The nanobody in this study covered a largely helical surface of SdhE, a bacterial FAD assembly factor. The surface mixed acidic and basic side chains with aromatic ones, and included a loop rich in arginine.

Target sequence: MNIVLTKNEALVLFEFLSRFNESDKKELFEDQAEEKVLWDIEALLERQLSEPFRRNYSKIIKQAREQVRDEIE

Starting nanobody: QVQLQESGGGLVQAGGSLRLSCAASGRSISSRPVGWYRQAPGKERELVATIGSRDYTDYADSVRGRFTIARDNAKNTVYLQMNSLNPEDTAVYYCNALLYDRDLGLNDQYWGQGTQVTVSS

The predicted pose of the binder on its target:
């Protein structure tokens, strides 16, 4: 089964999962399998992205967030 | 609050080997993306090898097959084994880890101070 994300969606999701999976979050899961899937998704995104290893990572993520979020003027 | 310290550099003859270490203190790097970079005199810093959060590794073409990146979580350390060295490998080698930055509210790259590698012919 394949899921298609835009580059910006992948960046935003990677940054979130990278922070979330490092946090103390055991009470949020009903089963350890849920936690494992999140770690597996983080790793898959990491392998597809060059940005985690680039000098301007945080700027790139801020720009990706701006492109993905909904804005109401 | 985090310190990355590279070590293991030095002078080595062409064809020789060195093992670089990147030891972290203050914070864990055991599940973090870590990269080795190098900068030769007069050149831009370039990515050499990476190890991801699930230990997936990747290498620059110029070092593939000669260099190996590995992680020792018990020592909070990432290594770069460099074999079959040649004079073109001469550079300052830096490690970098992607860690949460409290002031930014995002991950950011944290750099070590570097270790010199010199390969003589």

Residues are numbered sequentially along each chain, not by an antibody scheme. All structures were computed, and every change in binding reflects how a prediction model judged the mutant's interface, not a measurement. Each mutant was compared with the template, the best design up to that point.

The first mutant carried R54->Y in CDR2, where the arginine lay against the target's W39 and A43. Predicted binding was essentially unchanged, and the template stayed. The tyrosine kept both contacts and hydrogen-bonded to the target's E42, apparently an even trade.

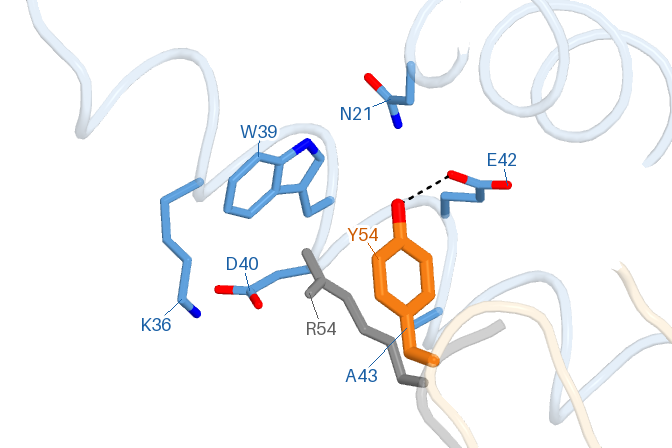
R54->Y near the target's W39, E42 and A43, with the old side chain gray, the new one orange and target residues blue. Throughout, dashed lines are the polar contacts of just the one model drawn; the text counts only contacts that most of the models share.

V34->A shortened a CDR1 residue that only grazed the target's F53. The model found this mutant about as likely to bind, and it was set aside. Alanine was equally peripheral, suggesting that valine's extra methyl groups contributed little.

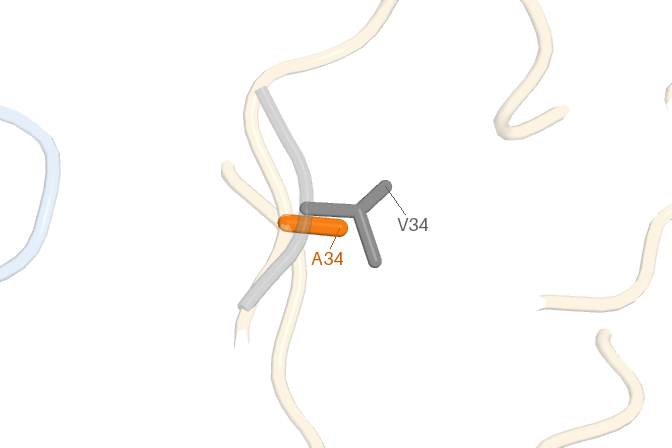
V34->A, with no target residue close enough to draw.

In CDR3, Q109->D replaced a glutamine that rested on the target's R54 and R55 and hydrogen-bonded to their backbone. Predicted binding was stronger, and this mutant became the template. The aspartate lay against R55 and bonded to the backbone of the target's N56 and Y57. The binder's D108 and W111 also gained contacts, with the target's S58 and R55 respectively. A short, acidic side chain probably suited this basic loop and let its neighbors settle closer.

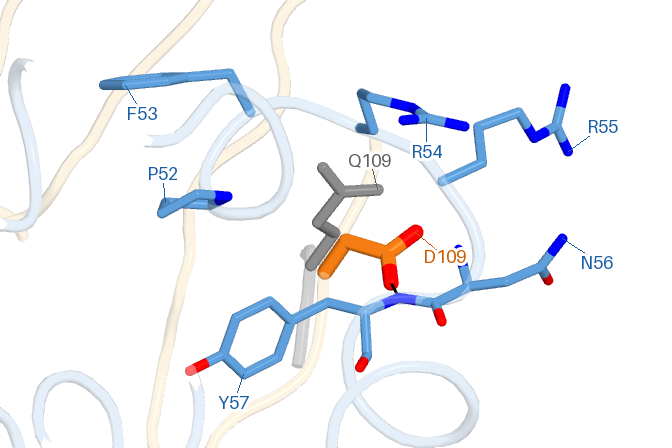
Q109->D beside the target's loop, including R54, R55 and N56.

Y56->K exchanged a CDR2 ring that leaned on the target's R47. The mutant was less likely to bind, by the model, and was dropped. Lysine still touched R47 but put two positive charges together, so repulsion probably replaced a favorable pairing of ring and arginine.

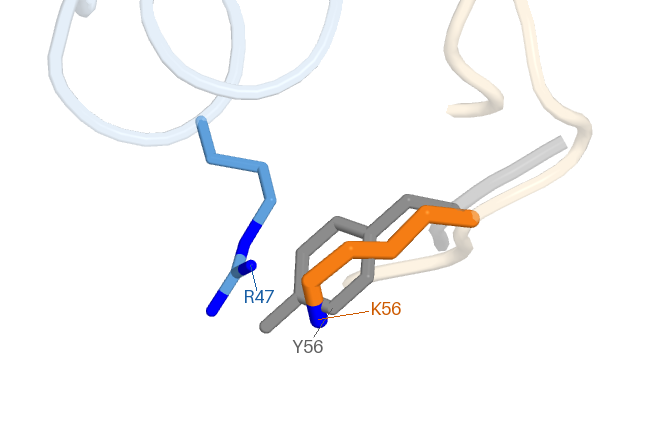
Y56->K next to the target's R47.

R54->Y was then made on the current template, where the binder's arginine touched the target's A43 and formed a salt bridge with its D40. Predicted binding strengthened, and the tyrosine was carried forward. It spread across the target's W39, E42 and A43 and hydrogen-bonded to E42. These were the same contacts it had made before, so they do not explain why it helped only in this background.

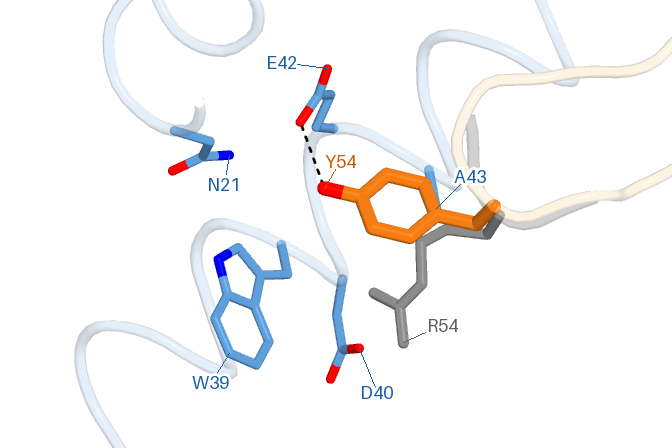
R54->Y among the target's W39, D40, E42 and A43.

R32->L removed a CDR1 arginine that hydrogen-bonded to the target's S18 and formed a salt bridge with its E22. By the model, binding became far less likely, and the mutant was discarded. No reliable complex emerged. Leucine can make neither interaction, which suggests that this polar pairing anchored the binder.

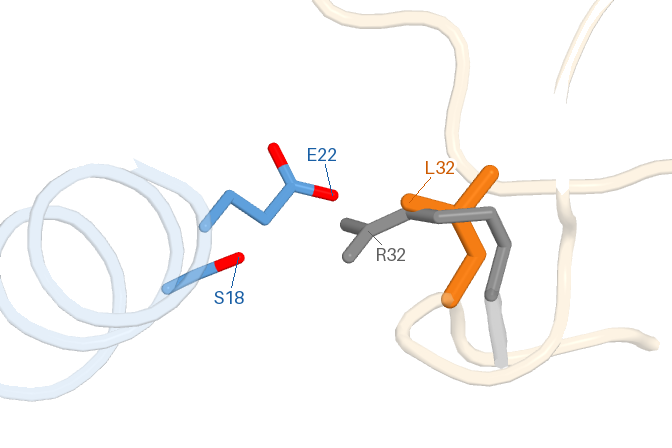
R32->L beside the target's S18 and E22.

The next mutant combined N96->M, N107->V and D108->H in CDR3. The original residues all made hydrogen bonds: N96 to the backbone of the target's F53, N107 to its E15 and S18, and D108 to its S58. Predicted binding was much weaker, and the template stood. The model could not place this binder with confidence. Disturbing so many hydrogen bonds was a plausible cause, though no single mutation could be blamed.

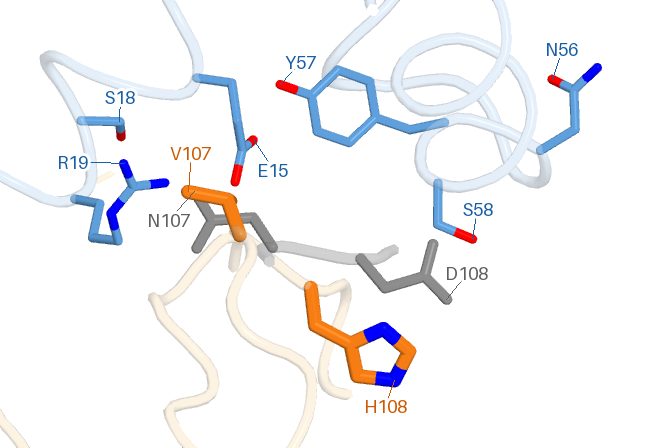
N107->V and D108->H near the target's E15, S18 and S58.

T57->K altered a CDR2 residue with no consistent target contact. Predicted binding held level, and the mutation was not kept. The lysine found no steady partner either, so its charge presumably mattered little.

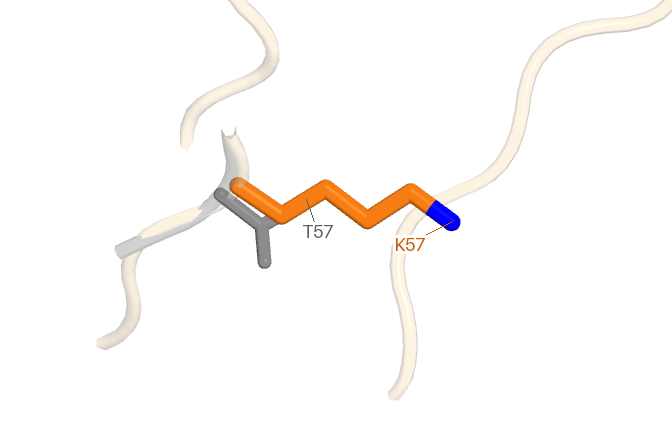
T57->K, with no target residue within drawing range.

D109->N neutralized the aspartate that lay on the target's R55 and bonded to the backbone of its N56 and Y57. This mutant was less likely to bind, by the model, so aspartate remained. Asparagine only brushed the loop, while the binder's D108 lost a backbone bond and its W111 lost contact. Since the two side chains are similar in size, the charge appeared to matter.

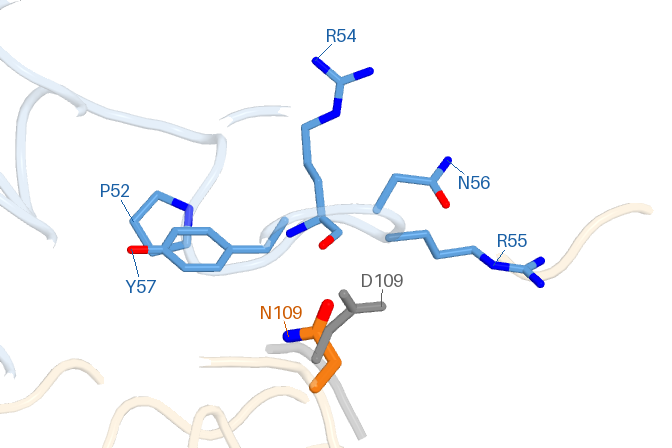
D109->N near the target's R55, N56 and Y57.

V34->L enlarged the CDR1 residue at the fringe of the target's F53. Predicted binding fell sharply, and the mutant was rejected. Leucine still hardly touched F53, while the binder's L106 traded contact with the target's S58 for R65. These changes do not readily explain the loss. Because alanine had been tolerated, extra bulk may have disturbed the binder's own packing.

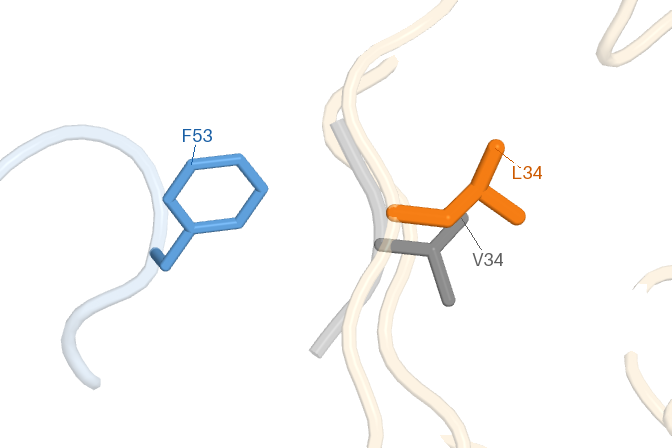
V34->L with the target's F53.

I51->V in CDR2 was combined with L98->I and L104->D in CDR3. The binder's L98 nestled among the target's F14, P52 and Y57, whereas I51 only skimmed the target's F53, and L104 its S58 and K62. The model rated the mutant far less likely to bind, and none of the three was retained. It gave no trustworthy binding arrangement. Isoleucine's branching may have fitted the hydrophobic patch poorly, but the mutations were not separated.

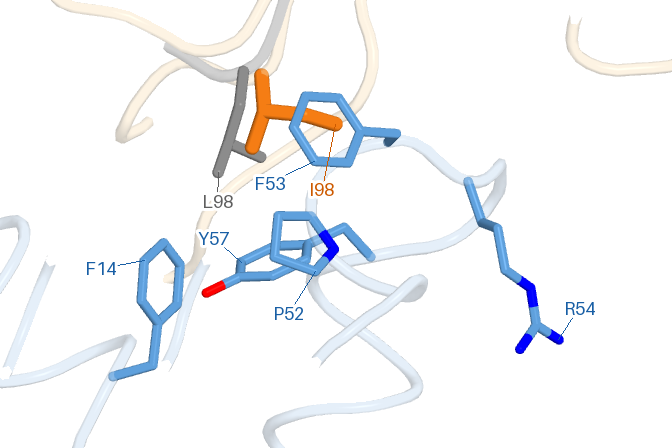
L98->I, laid onto the template's pose, near the target's F14, P52 and Y57.

L106->H changed a CDR3 leucine lying against the target's E15, S58, I61 and K62. Weaker predicted binding left the template in place. Histidine touched the same residues, and the binder's G105 gained a backbone bond to the target's R65, but its D108 lost all contact with S58. The rigid, polar ring may have pushed this stretch of CDR3 out of position.

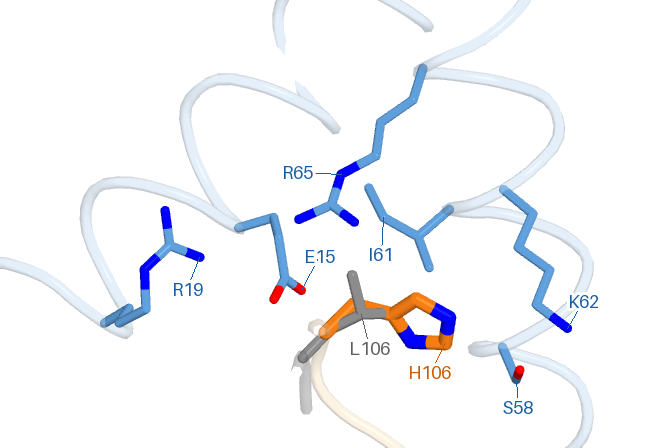
L106->H among the target's E15, S58, I61 and K62.

Another mutant joined V34->A, N96->T and L106->M. The valine had grazed the target's F53, the asparagine had bonded to that residue's backbone, and the leucine had touched the target's E15, S58, I61 and K62. The combination was more likely to bind, by the model, and became the template. Alanine and threonine made only glancing contact with F53, while methionine kept all of leucine's partners. Its flexibility may have improved the fit, but the contacts showed no clear gain, and no one mutation could be credited.

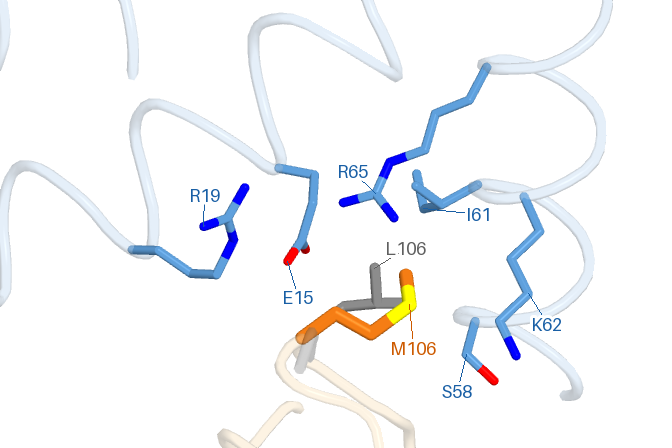
L106->M among the target's E15, S58, I61 and K62.

D109->N was repeated on this template, where the aspartate lay against the target's R55 and Y57 and bonded to the backbone of its N56 and Y57. Predicted binding was far weaker, and aspartate was kept. Asparagine bonded to the backbone of the target's P52, R54 and Y57, but no longer rested on R55, and the binder's M106 left the target's E15. Neutral hydrogen bonds seemed a poor substitute for the charge.

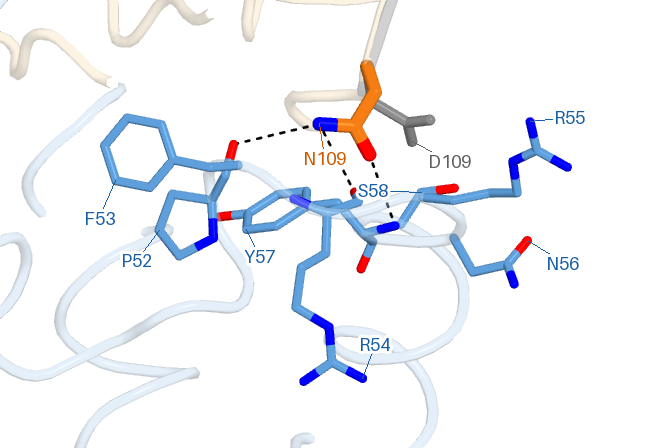
D109->N beside the target's P52, R54, R55 and Y57.

A34->V and Y54->R, both reversions, were next combined with D109->N. The alanine had skimmed the target's F53, the tyrosine had covered its W39, E42 and A43, and the aspartate had held its R55 to Y57 stretch. The model made binding much less likely, and the template was unchanged. Valine remained peripheral, arginine exchanged the target's E42 for a salt bridge with D40, and asparagine bonded only to the backbone of the target's P52. D109->N alone had caused a large loss, so it may have accounted for much of this one.

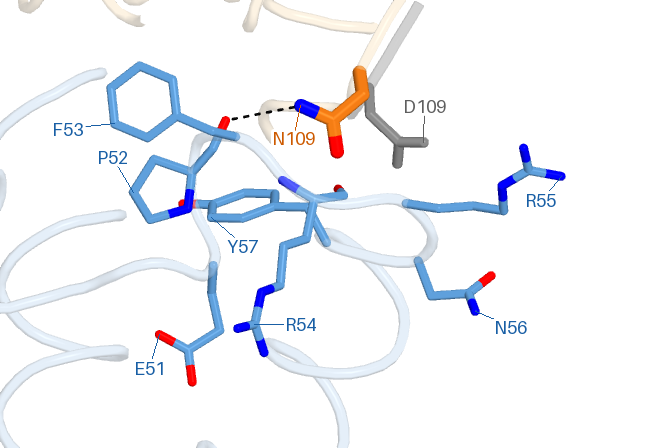
D109->N near the target's P52, R55, N56 and Y57.

P33->K replaced a CDR1 proline resting on the target's F53. A steep drop in predicted binding ruled it out. Lysine reached the target's E46 as well as F53, but the binder shifted, and its Y54 left the target's W39 and E42 for a bond to D40. The compact, rigid proline had probably helped to hold the binder in register.

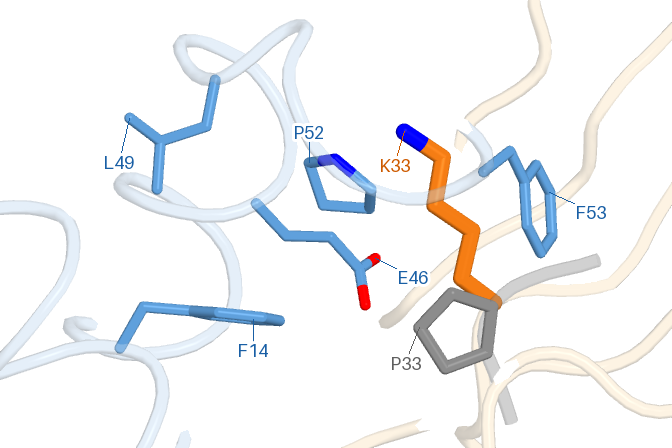
P33->K near the target's E46 and F53.

I51->V and Y56->P in CDR2 were paired with G105->T in CDR3. The tyrosine had leaned on the target's R47, while the isoleucine and glycine had scarcely touched its F53 and R19, respectively. This mutant was far less likely to bind, by the model, and was not adopted. Its placement on the target was uncertain. Adding proline and removing glycine both restrict the backbone and could have distorted the loops, though the individual effects were unknown.

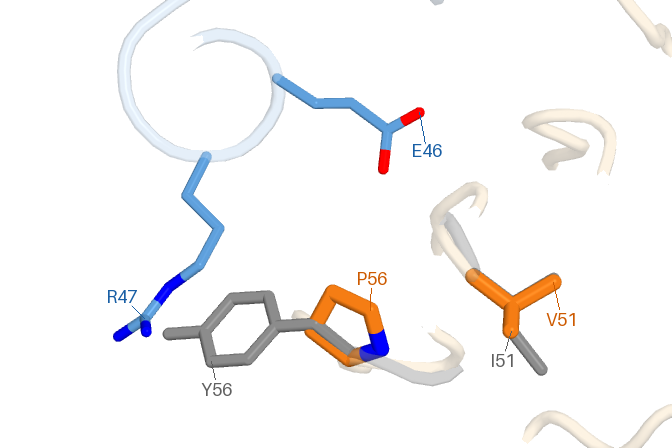
Y56->P and I51->V near the target's E46 and R47.

The best design overall carried V34->A, R54->Y, N96->T, L106->M and Q109->D. Its predicted binding was far stronger than that of the starting nanobody, and its interface was modelled with confidence.

Final nanobody: QVQLQESGGGLVQAGGSLRLSCAASGRSISSRPAGWYRQAPGKERELVATIGSYDYTDYADSVRGRFTIARDNAKNTVYLQMNSLNPEDTAVYYCTALLYDRDLGMNDDYWGQGTQVTVSS

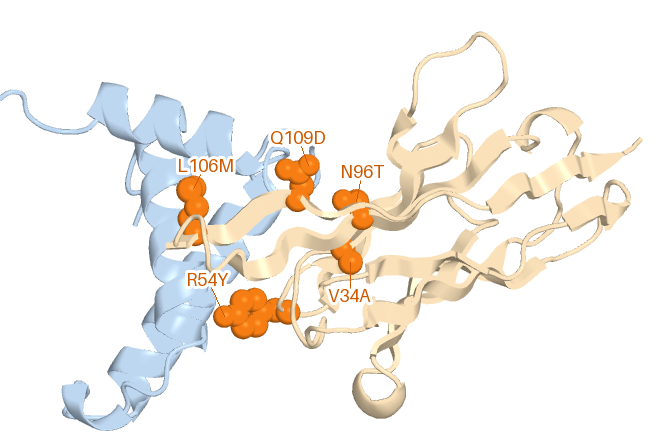
The final complex, with the target pale blue, the binder pale orange and side chains that differ from the start as orange spheres.

For this target, the predictions favored a binder with aspartate at 109 against the target's basic loop and arginine at 32 facing its S18 and E22. They favored tyrosine at 54 over the target's W39 and E42, once D109 was present, along with tyrosine at 56 against its R47 and proline at 33 on its F53. The preferred designs also kept the binder's hydrophobic L98 and hydrogen-bonding N107 and D108, although these were only changed in combination. Leucine or methionine suited binder position 106, and alanine or valine suited 34. The predictions disfavored neutralizing 109 or 32, placing lysine at 33 or 56, enlarging 34 to leucine, and putting histidine at 106.